Researcher: The target is a nitroreductase family deazaflavin-dependent oxidoreductase from Protaetiibacter.

Target sequence: MGFTPLPSGTYGAKQPTNRGIEGIITRYLVRQARKPRKPGSRNGAAVLALTTIGRKTGLERTNPVGYMEDGDGWLITASAAGGRYHPAWYYNLAENPDKAYIEVGGERIDVVATQLEPEEAERRFAEIIETSNRMTRRTLLGYRASTDRRIPILRLERA

Starting minibinder: MEFDFSDEEIRKLIEGLKEVIGSIEDEEIREEELREFREAIKSQDPKKVVKFVLKRLILLYLFR

Co-folded model of the target and the binder:
Amino acid sequence: MGFTPLPSGTYGAKQPTNRGIEGIITRYLVRQARKPRKPGSRNGAAVLALTTIGRKTGLERTNPVGYMEDGDGWLITASAAGGRYHPAWYYNLAENPDKAYIEVGGERIDVVATQLEPEEAERRFAEIIETSNRMTRRTLLGYRASTDRRIPILRLERA
Amino acid sequence: MEFDFSDEEIRKLIEGLKEVIGSIEDEEIREEELREFREAIKSQDPKKVVKFVLKRLILLYLFR
């Protein structure tokens, strides 16, 4: 059962359009997500590889996504680099929240996504910012300042 | 941090980062990023430059 997407913003940061580097960075980040994590390692910019079903194509799409651990689940943010529009994977999950898996710390895990209610999403976004390292915090604060779009927060749970 | 990139890929990453920094709307953040970028370039250490570039581009695409 899907969830209702939040509305887009009325303004936001211009998105990078250099497709030449997107593939390079994506490949690198997916490789990082597939590596085993060192014991005791923590950071606010930890990466997972999220695979969703494209709602228009029906094909798998894999995106590297930053996350915060939340009990036995994970929180992910639809920040879209401060853009006006939500990322495509957010809409894929809204339509098919139980047709997704993540790759994190060398494991592949089927997941189900739920969208946090707006007030909780705002609190958890602030928490992610506050617990992140300096560079990540600065980046997320910049993204938040760039748009009036409410940033969706999704919780991923093992299926 | 492993560097699997060709010289051309590194050049593309550097140019991409210049574009990203230039598009930052907050002047204080943009100027700080430019300062750090210049310091990394002044080091003349290719590994240091690549690490800087990756850290910045990773955040953009990680929270995209």

Modeller: All structures and binding changes here are computed predictions, not measurements.

Researcher: The binder's Lys12 grazes the target's Ile21. With p.Lys12Arg, does the binder become less sticky?

Modeller: No, it is predicted to be about equally sticky, so we keep the starting design. Arg12 rests against the target's Ile24, and the similar long, positive side chain seems to change little.

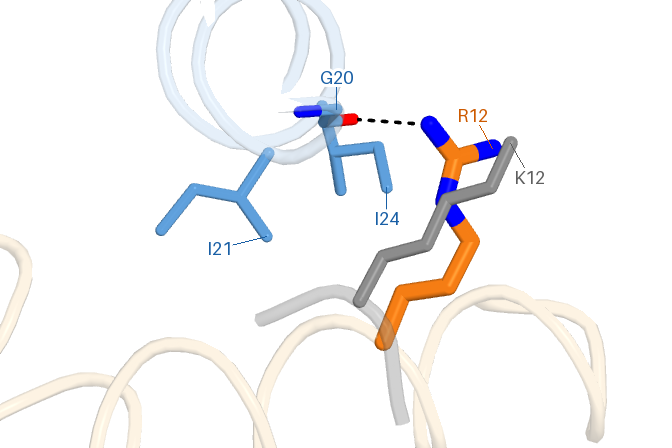
The p.Lys12Arg swap near target Ile21 and Ile24, with the old side chain gray, the new one orange and target residues blue. Dashes in these pictures mark polar contacts in a single prediction; only those that persist from model to model count as bonds in the text.

Researcher: The binder's Leu59, in its third helix, touches the target's Met135, Thr136 and Thr139. If I introduce p.Leu59Pro, does binding go down?

Modeller: No, predicted binding goes up sharply, and this becomes the incumbent, our best design so far. Pro59 touches the same residues, so contacts don't explain the gain. Its ring restricts the backbone and may help position the binder's tail.

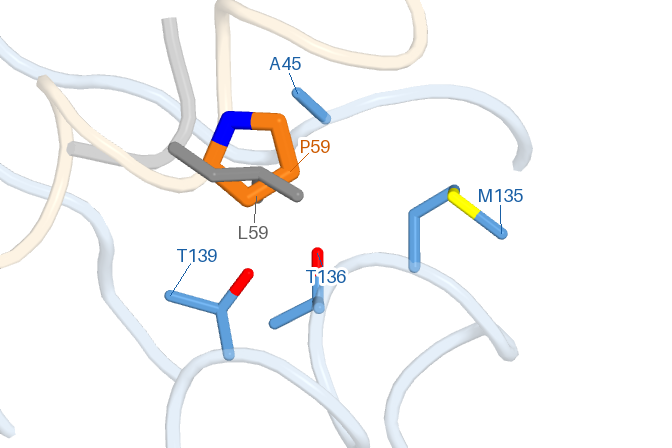
The p.Leu59Pro swap beside target Met135, Thr136 and Thr139.

Researcher: The binder's Ile58 meets the target's Leu29, while its Phe63 sits among the target's Gly66, Thr136, Leu140 and Tyr143. Would p.Ile58Val with p.Phe63Tyr bind any differently from the incumbent?

Modeller: No, essentially no differently in the predictions, so neither is kept. Both keep their partners, suggesting room for a smaller branched side chain and a hydroxyl on the ring.

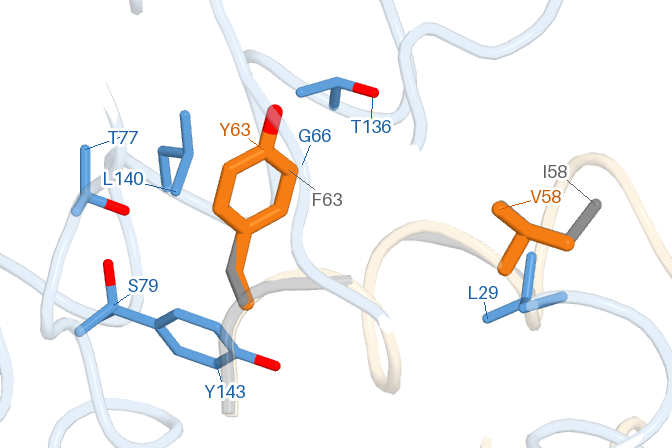
The p.Ile58Val and p.Phe63Tyr swaps with target Leu29, Gly66, Leu140 and Tyr143.

Researcher: Next I combine p.Lys12Arg, p.Tyr61Val and p.Phe63Tyr. Lys12 now touches the target's Ile24, Tyr61 covers its Ile21, Glu22 and Ile25, and Phe63 sits as before. Is the binder less sticky?

Modeller: No, it is predicted to be stickier, and all three swaps carry forward. Val61 lies against the target's Ile25 and Leu29, while Tyr63 adds a backbone hydrogen bond to its Ala80. Compact valine may suit that greasy helix face, though this step doesn't isolate it.

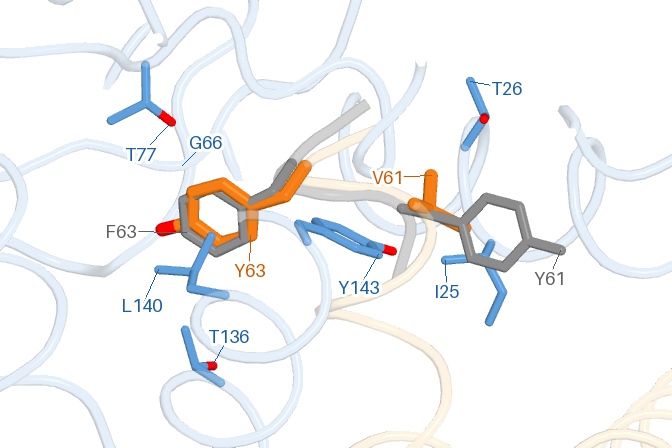
The p.Tyr61Val and p.Phe63Tyr swaps with target Ile25, Thr136, Leu140 and Tyr143.

Researcher: The binder's Glu9 and Glu36 form salt bridges with the target's Arg27 and Arg134, respectively, and Tyr63 occupies the pocket by its Leu140. If I introduce p.Glu9Asp, p.Glu36Leu and p.Tyr63Phe, does binding go down?

Modeller: Yes, predicted binding drops steeply, so the incumbent stays. Asp9 and Phe63 preserve their contacts, but Leu36 finds no lasting partner. Losing that charge pair is a plausible cause.

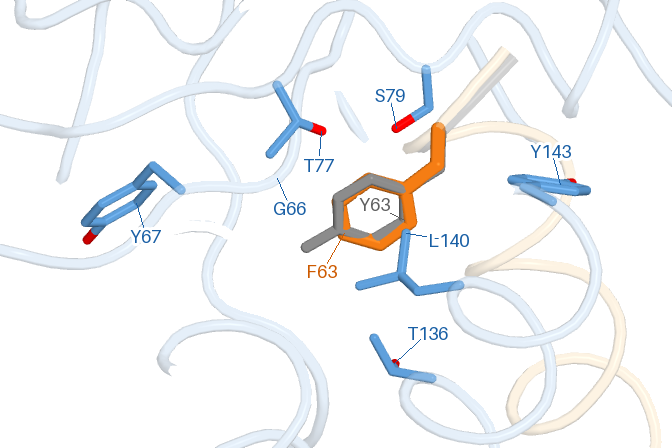
The p.Tyr63Phe swap among target Gly66, Thr136, Leu140 and Tyr143.

Researcher: The binder's Arg12 touches the target's Ile24, and its Leu62 nestles against the target's Leu29, Val47, Pro64, Val65 and Gly66. Would p.Arg12Met with p.Leu62Ile change binding?

Modeller: No, the predictions are about level, and neither is adopted. Met12 touches the target's Gly20 and Ile24. Ile62 gives up the target's Leu29 but makes a backbone hydrogen bond with its Gly66, perhaps an even trade.

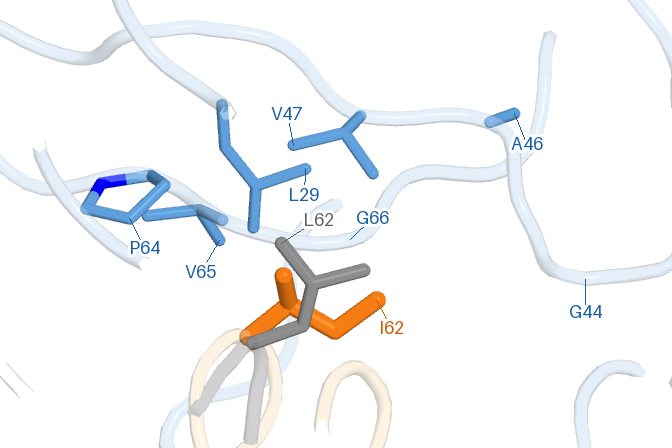
The p.Leu62Ile swap beside target Leu29, Val47, Pro64, Val65 and Gly66.

Researcher: In the binder's opening loop, Glu2 brushes the target's Tyr28, Gln32 and Lys35, and Phe5 lies against its Ile24 and Tyr28. Do p.Glu2Asp and p.Phe5Glu make it less sticky?

Modeller: Yes, far less by prediction, so both are dropped. The variant cannot be placed reliably on the target. I suspect Glu5, which substitutes a charge for an aromatic ring covering a hydrophobic patch.

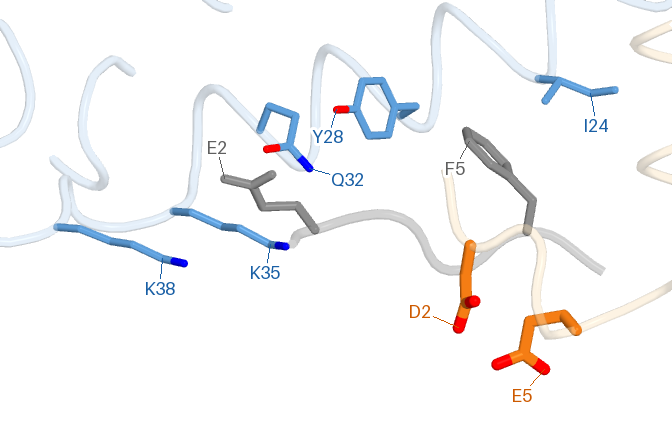
The p.Glu2Asp and p.Phe5Glu swaps, overlaid on the earlier pose, near target Ile24, Tyr28 and Lys35.

Researcher: The binder's Arg64 forms a salt bridge with the target's Glu22 and a hydrogen bond with its Thr26. If I introduce p.Arg64Lys, does binding go down?

Modeller: No, predicted binding holds steady, and the incumbent remains. Lys64 keeps the salt bridge without the hydrogen bond, suggesting the charge pair matters more.

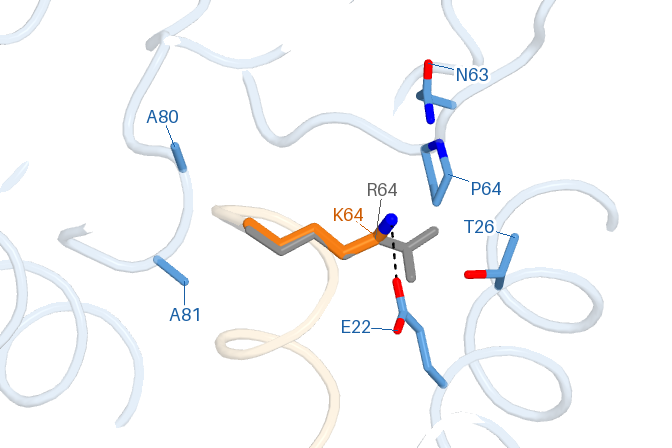
The p.Arg64Lys swap near target Glu22 and Thr26.

Researcher: The binder's Ile58 touches the target's Leu29, and its Tyr63 backbone bonds to the target's Ala80 and Ala81. Would p.Ile58Leu with p.Tyr63Phe bind differently?

Modeller: Yes, more weakly in the predictions, so neither stays. Leu58 additionally reaches the target's Ile25 and Tyr28, while Phe63 loses the Ala80 bond. The wider reach may shift the tail unfavorably, but either swap could be responsible.

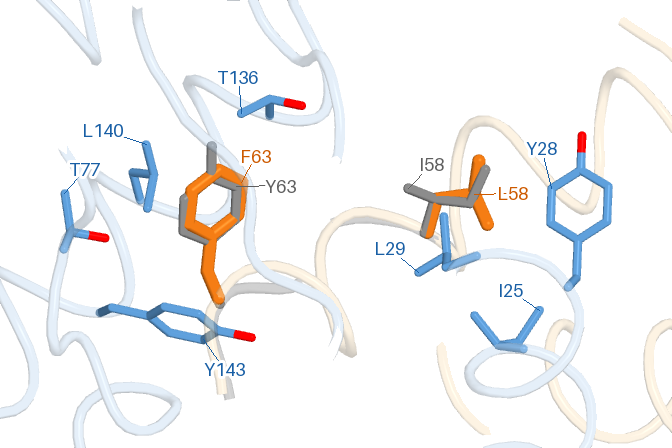
The p.Ile58Leu and p.Tyr63Phe swaps with target Ile25, Tyr28, Leu29 and Tyr143.

Researcher: The binder's Phe52 makes no lasting target contact, and Arg64 still meets the target's Glu22 and Thr26. With p.Phe52Val and p.Arg64Lys, is it less sticky?

Modeller: No, it is predicted to be stickier and becomes the incumbent. Val52 also stays off the target, and Lys64 pairs with its Glu22. The binder's Glu32 gains salt bridges to the target's Arg134 and Arg138. Since p.Arg64Lys alone is neutral, Val52 likely contributes, perhaps by letting the binder's helices settle differently.

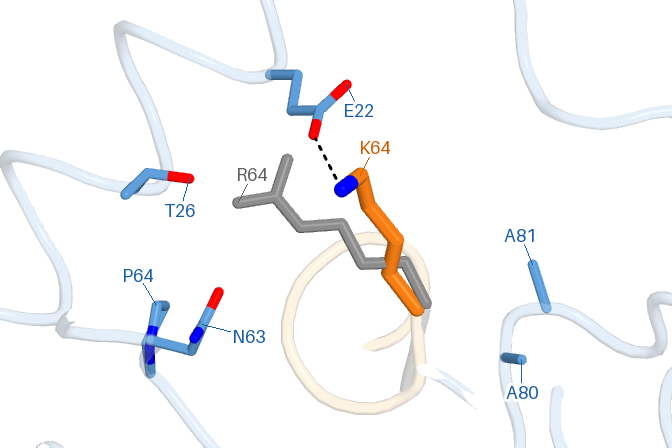
The p.Arg64Lys swap with target Glu22, Thr26 and Ala81.

Researcher: The binder's Lys55 touches the target's Met135 near its Arg134. Arg56 hydrogen-bonds to the target's Thr139 near its Arg138, and Leu62 spans its Leu29 and Val47. If I introduce p.Lys55Glu, p.Arg56Val and p.Leu62Ile, does binding go down?

Modeller: Yes, predicted binding drops, and we discard them. Glu55 hardly reaches the target, Val56 trades the hydrogen bond for contact with target Met135, and Ile62 loses target Leu29. The binder's Glu32 and Glu33 also lose their bridges to target Arg138. These losses may outweigh any relief from like-charge repulsion.

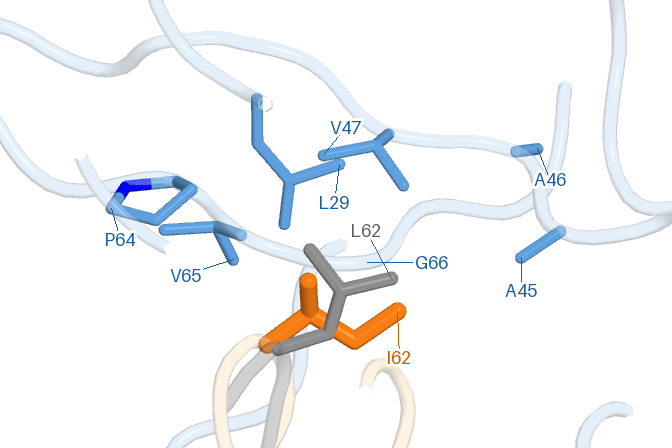
The p.Leu62Ile swap beside target Leu29, Val47 and Gly66.

Researcher: The binder's Leu13 contacts the target's Ile21, Ile24 and Ile25, Gly16 skims its Ile21, and Lys55 touches its Met135. Would p.Leu13Met, p.Gly16Thr and p.Lys55Ile change binding?

Modeller: Yes, it is predicted to weaken, so the incumbent stands. Met13 keeps only the target's Ile21, Thr16 meets its Asn18 and Ile21, and Ile55 scarcely reaches its Met135. Poorer coverage of the isoleucine patch may be the cost.

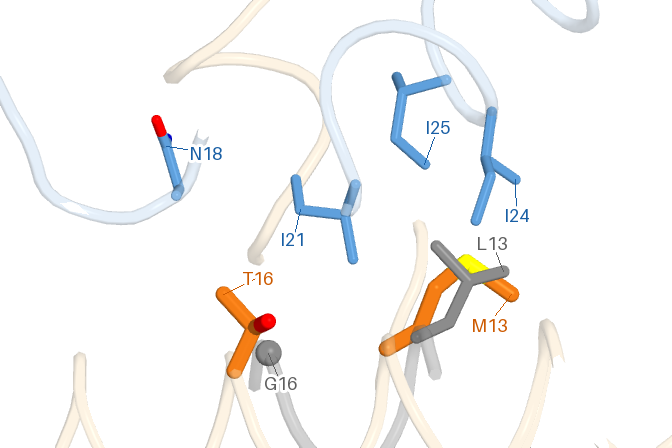
The p.Leu13Met and p.Gly16Thr swaps near target Asn18, Ile21, Ile24 and Ile25.

Researcher: The binder's Phe3 brushes the target's Tyr28, Arg56 bonds to its Thr139, and Leu62 sits by its Leu29 and Val47. Do p.Phe3Tyr, p.Arg56Phe and p.Leu62Ile make it less sticky?

Modeller: Yes, much less in the predictions, and none is kept. Tyr3 remains peripheral, Ile62 loses target Leu29, and Phe56 touches target Met135 instead of bonding to Thr139. Ile62 is tolerated in an earlier step, so losing the binder's Arg56 is the stronger suspect.

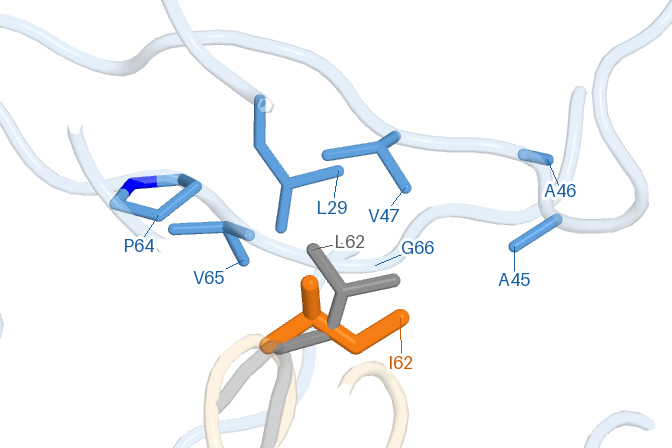
The p.Leu62Ile swap with target Leu29, Pro64, Val65 and Gly66.

Researcher: The binder's Leu57 lies against the target's Ile21 and Ile25, and Leu62 fits beside its Val47 and Gly66. If I introduce p.Leu57Tyr and p.Leu62Phe, does binding go down?

Modeller: Yes, predicted binding falls sharply, and we keep the incumbent. No dependable bound arrangement emerges. Either ring may be too bulky for a space that fits leucine.

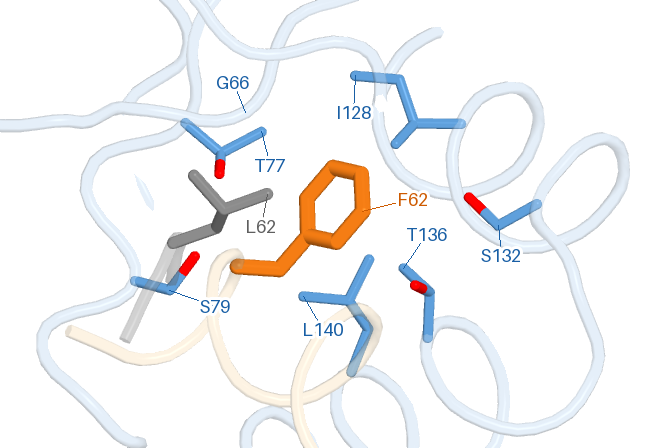
The p.Leu62Phe swap, overlaid on the earlier pose, near target Gly66, Thr77, Thr136 and Leu140.

Researcher: The binder's Lys55, Ile58 and Lys64 meet the target's Met135, Leu29 and Glu22, respectively. Would p.Lys55Glu, p.Ile58Val and p.Lys64Arg together bind differently?

Modeller: Yes, far more weakly by prediction, so all are dropped. Val58 and Arg64 keep their partners, but Glu55 now hydrogen-bonds to the target's Tyr28, and the binder's Glu32 and Glu33 lose target Arg138. Val58 and Arg64 are tolerated earlier, so the charge reversal may be shifting the binder.

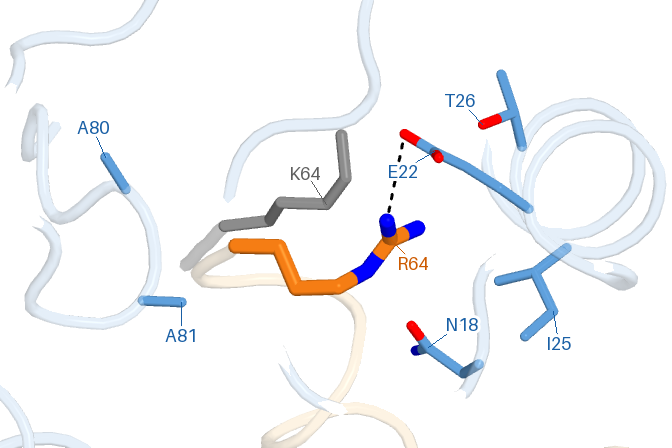
The p.Lys64Arg swap near target Glu22, Thr26 and Ala81.

Researcher: In the binder's second helix, Glu32 pairs with the target's Arg134 and Arg138, and Glu36 with its Arg134. Do p.Glu32Lys and p.Glu36Arg make it less sticky?

Modeller: Yes, it is predicted to be far less sticky, and the incumbent stays. Neither new residue holds a target contact, and the binder's Glu33 loses its bridge too. Positive side chains facing arginines probably repel.

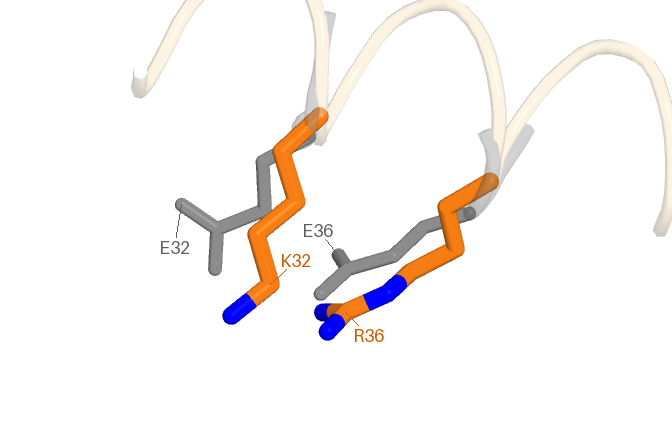
The p.Glu32Lys and p.Glu36Arg swaps, with the old binder overlaid on the new pose and no target residue close enough to draw.

Researcher: The binder's Leu34 has no lasting target contact. If I introduce p.Leu34Ala, does binding go down?

Modeller: No, predicted binding holds steady, so we keep leucine. Ala34 also stays off the target, which probably explains the indifference.

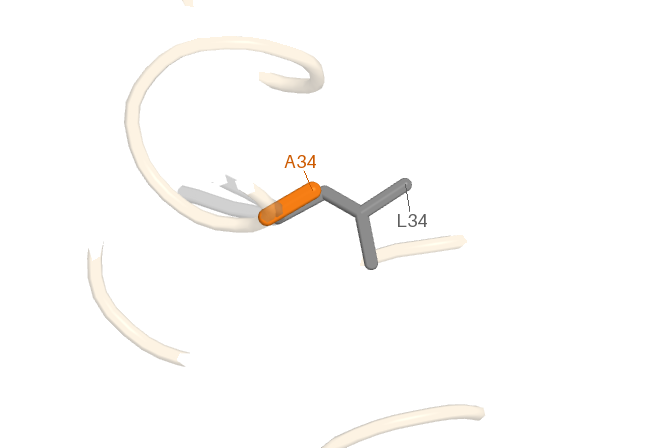
The p.Leu34Ala swap, with no target residue close enough to draw.

Researcher: The binder's Leu13 covers the target's Ile21, Ile24 and Ile25, while Glu33 touches its Met135 and pairs with its Arg138. Would p.Leu13Tyr with p.Glu33Ile bind differently?

Modeller: Yes, much more weakly in the predictions, so neither is kept. Where this variant sits is uncertain. Tyrosine may crowd the target's isoleucines, and Ile33 cannot form a salt bridge, so either could be the cause.

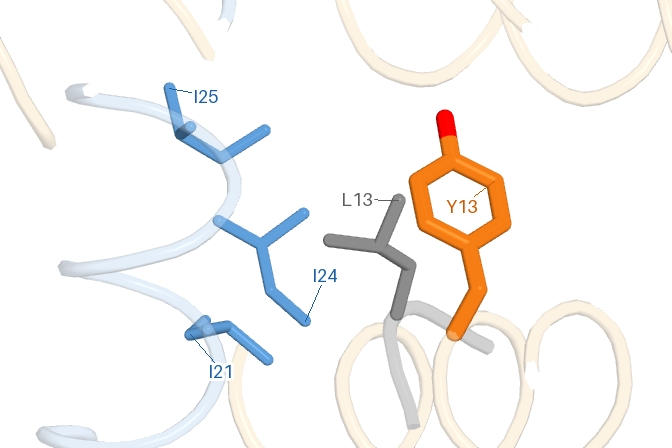
The p.Leu13Tyr swap, overlaid on the earlier pose, beside target Ile21, Ile24 and Ile25.

Researcher: Which design is best overall?

Modeller: The incumbent carrying p.Lys12Arg, p.Phe52Val, p.Leu59Pro, p.Tyr61Val, p.Phe63Tyr and p.Arg64Lys. It is predicted to bind far better than the start, with a confidently modelled interface.

Final sequence: MEFDFSDEEIRRLIEGLKEVIGSIEDEEIREEELREFREAIKSQDPKKVVKVVLKRLIPLVLYK

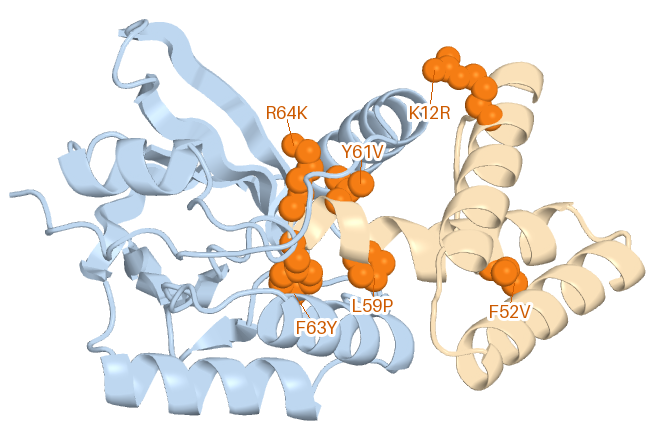
The final complex, with the target pale blue, the binder pale orange and side chains that differ from the start as orange spheres.

Researcher: What does this target want from a binder?

Modeller: The predictions favor hydrophobic cover for the target's Ile21, Ile24, Ile25, Tyr28 and Leu29, supplied by the binder's Phe5, Leu13, Leu57, Ile58 and Val61. At the binder's far end, they favor proline at 59, the clearest single gain, leucine or isoleucine at 62 and an aromatic ring at 63, with backbone hydrogen bonds to the target's Gly66 and Ala81.

They also favor binder glutamates at 32, 33 and 36 facing the target's Arg134 and Arg138, and lysine or arginine at 64 facing its Glu22. The binder's Lys55 and Arg56 seem worth keeping despite nearby like charges, and valine at 52 appears to help indirectly.

In the binder, the predictions discourage a charge at 5, bulky rings at 13, 57 or 62, and removing or reversing the second helix's negative charges. Those warnings come from combined swaps, so the blame on any one position remains an inference.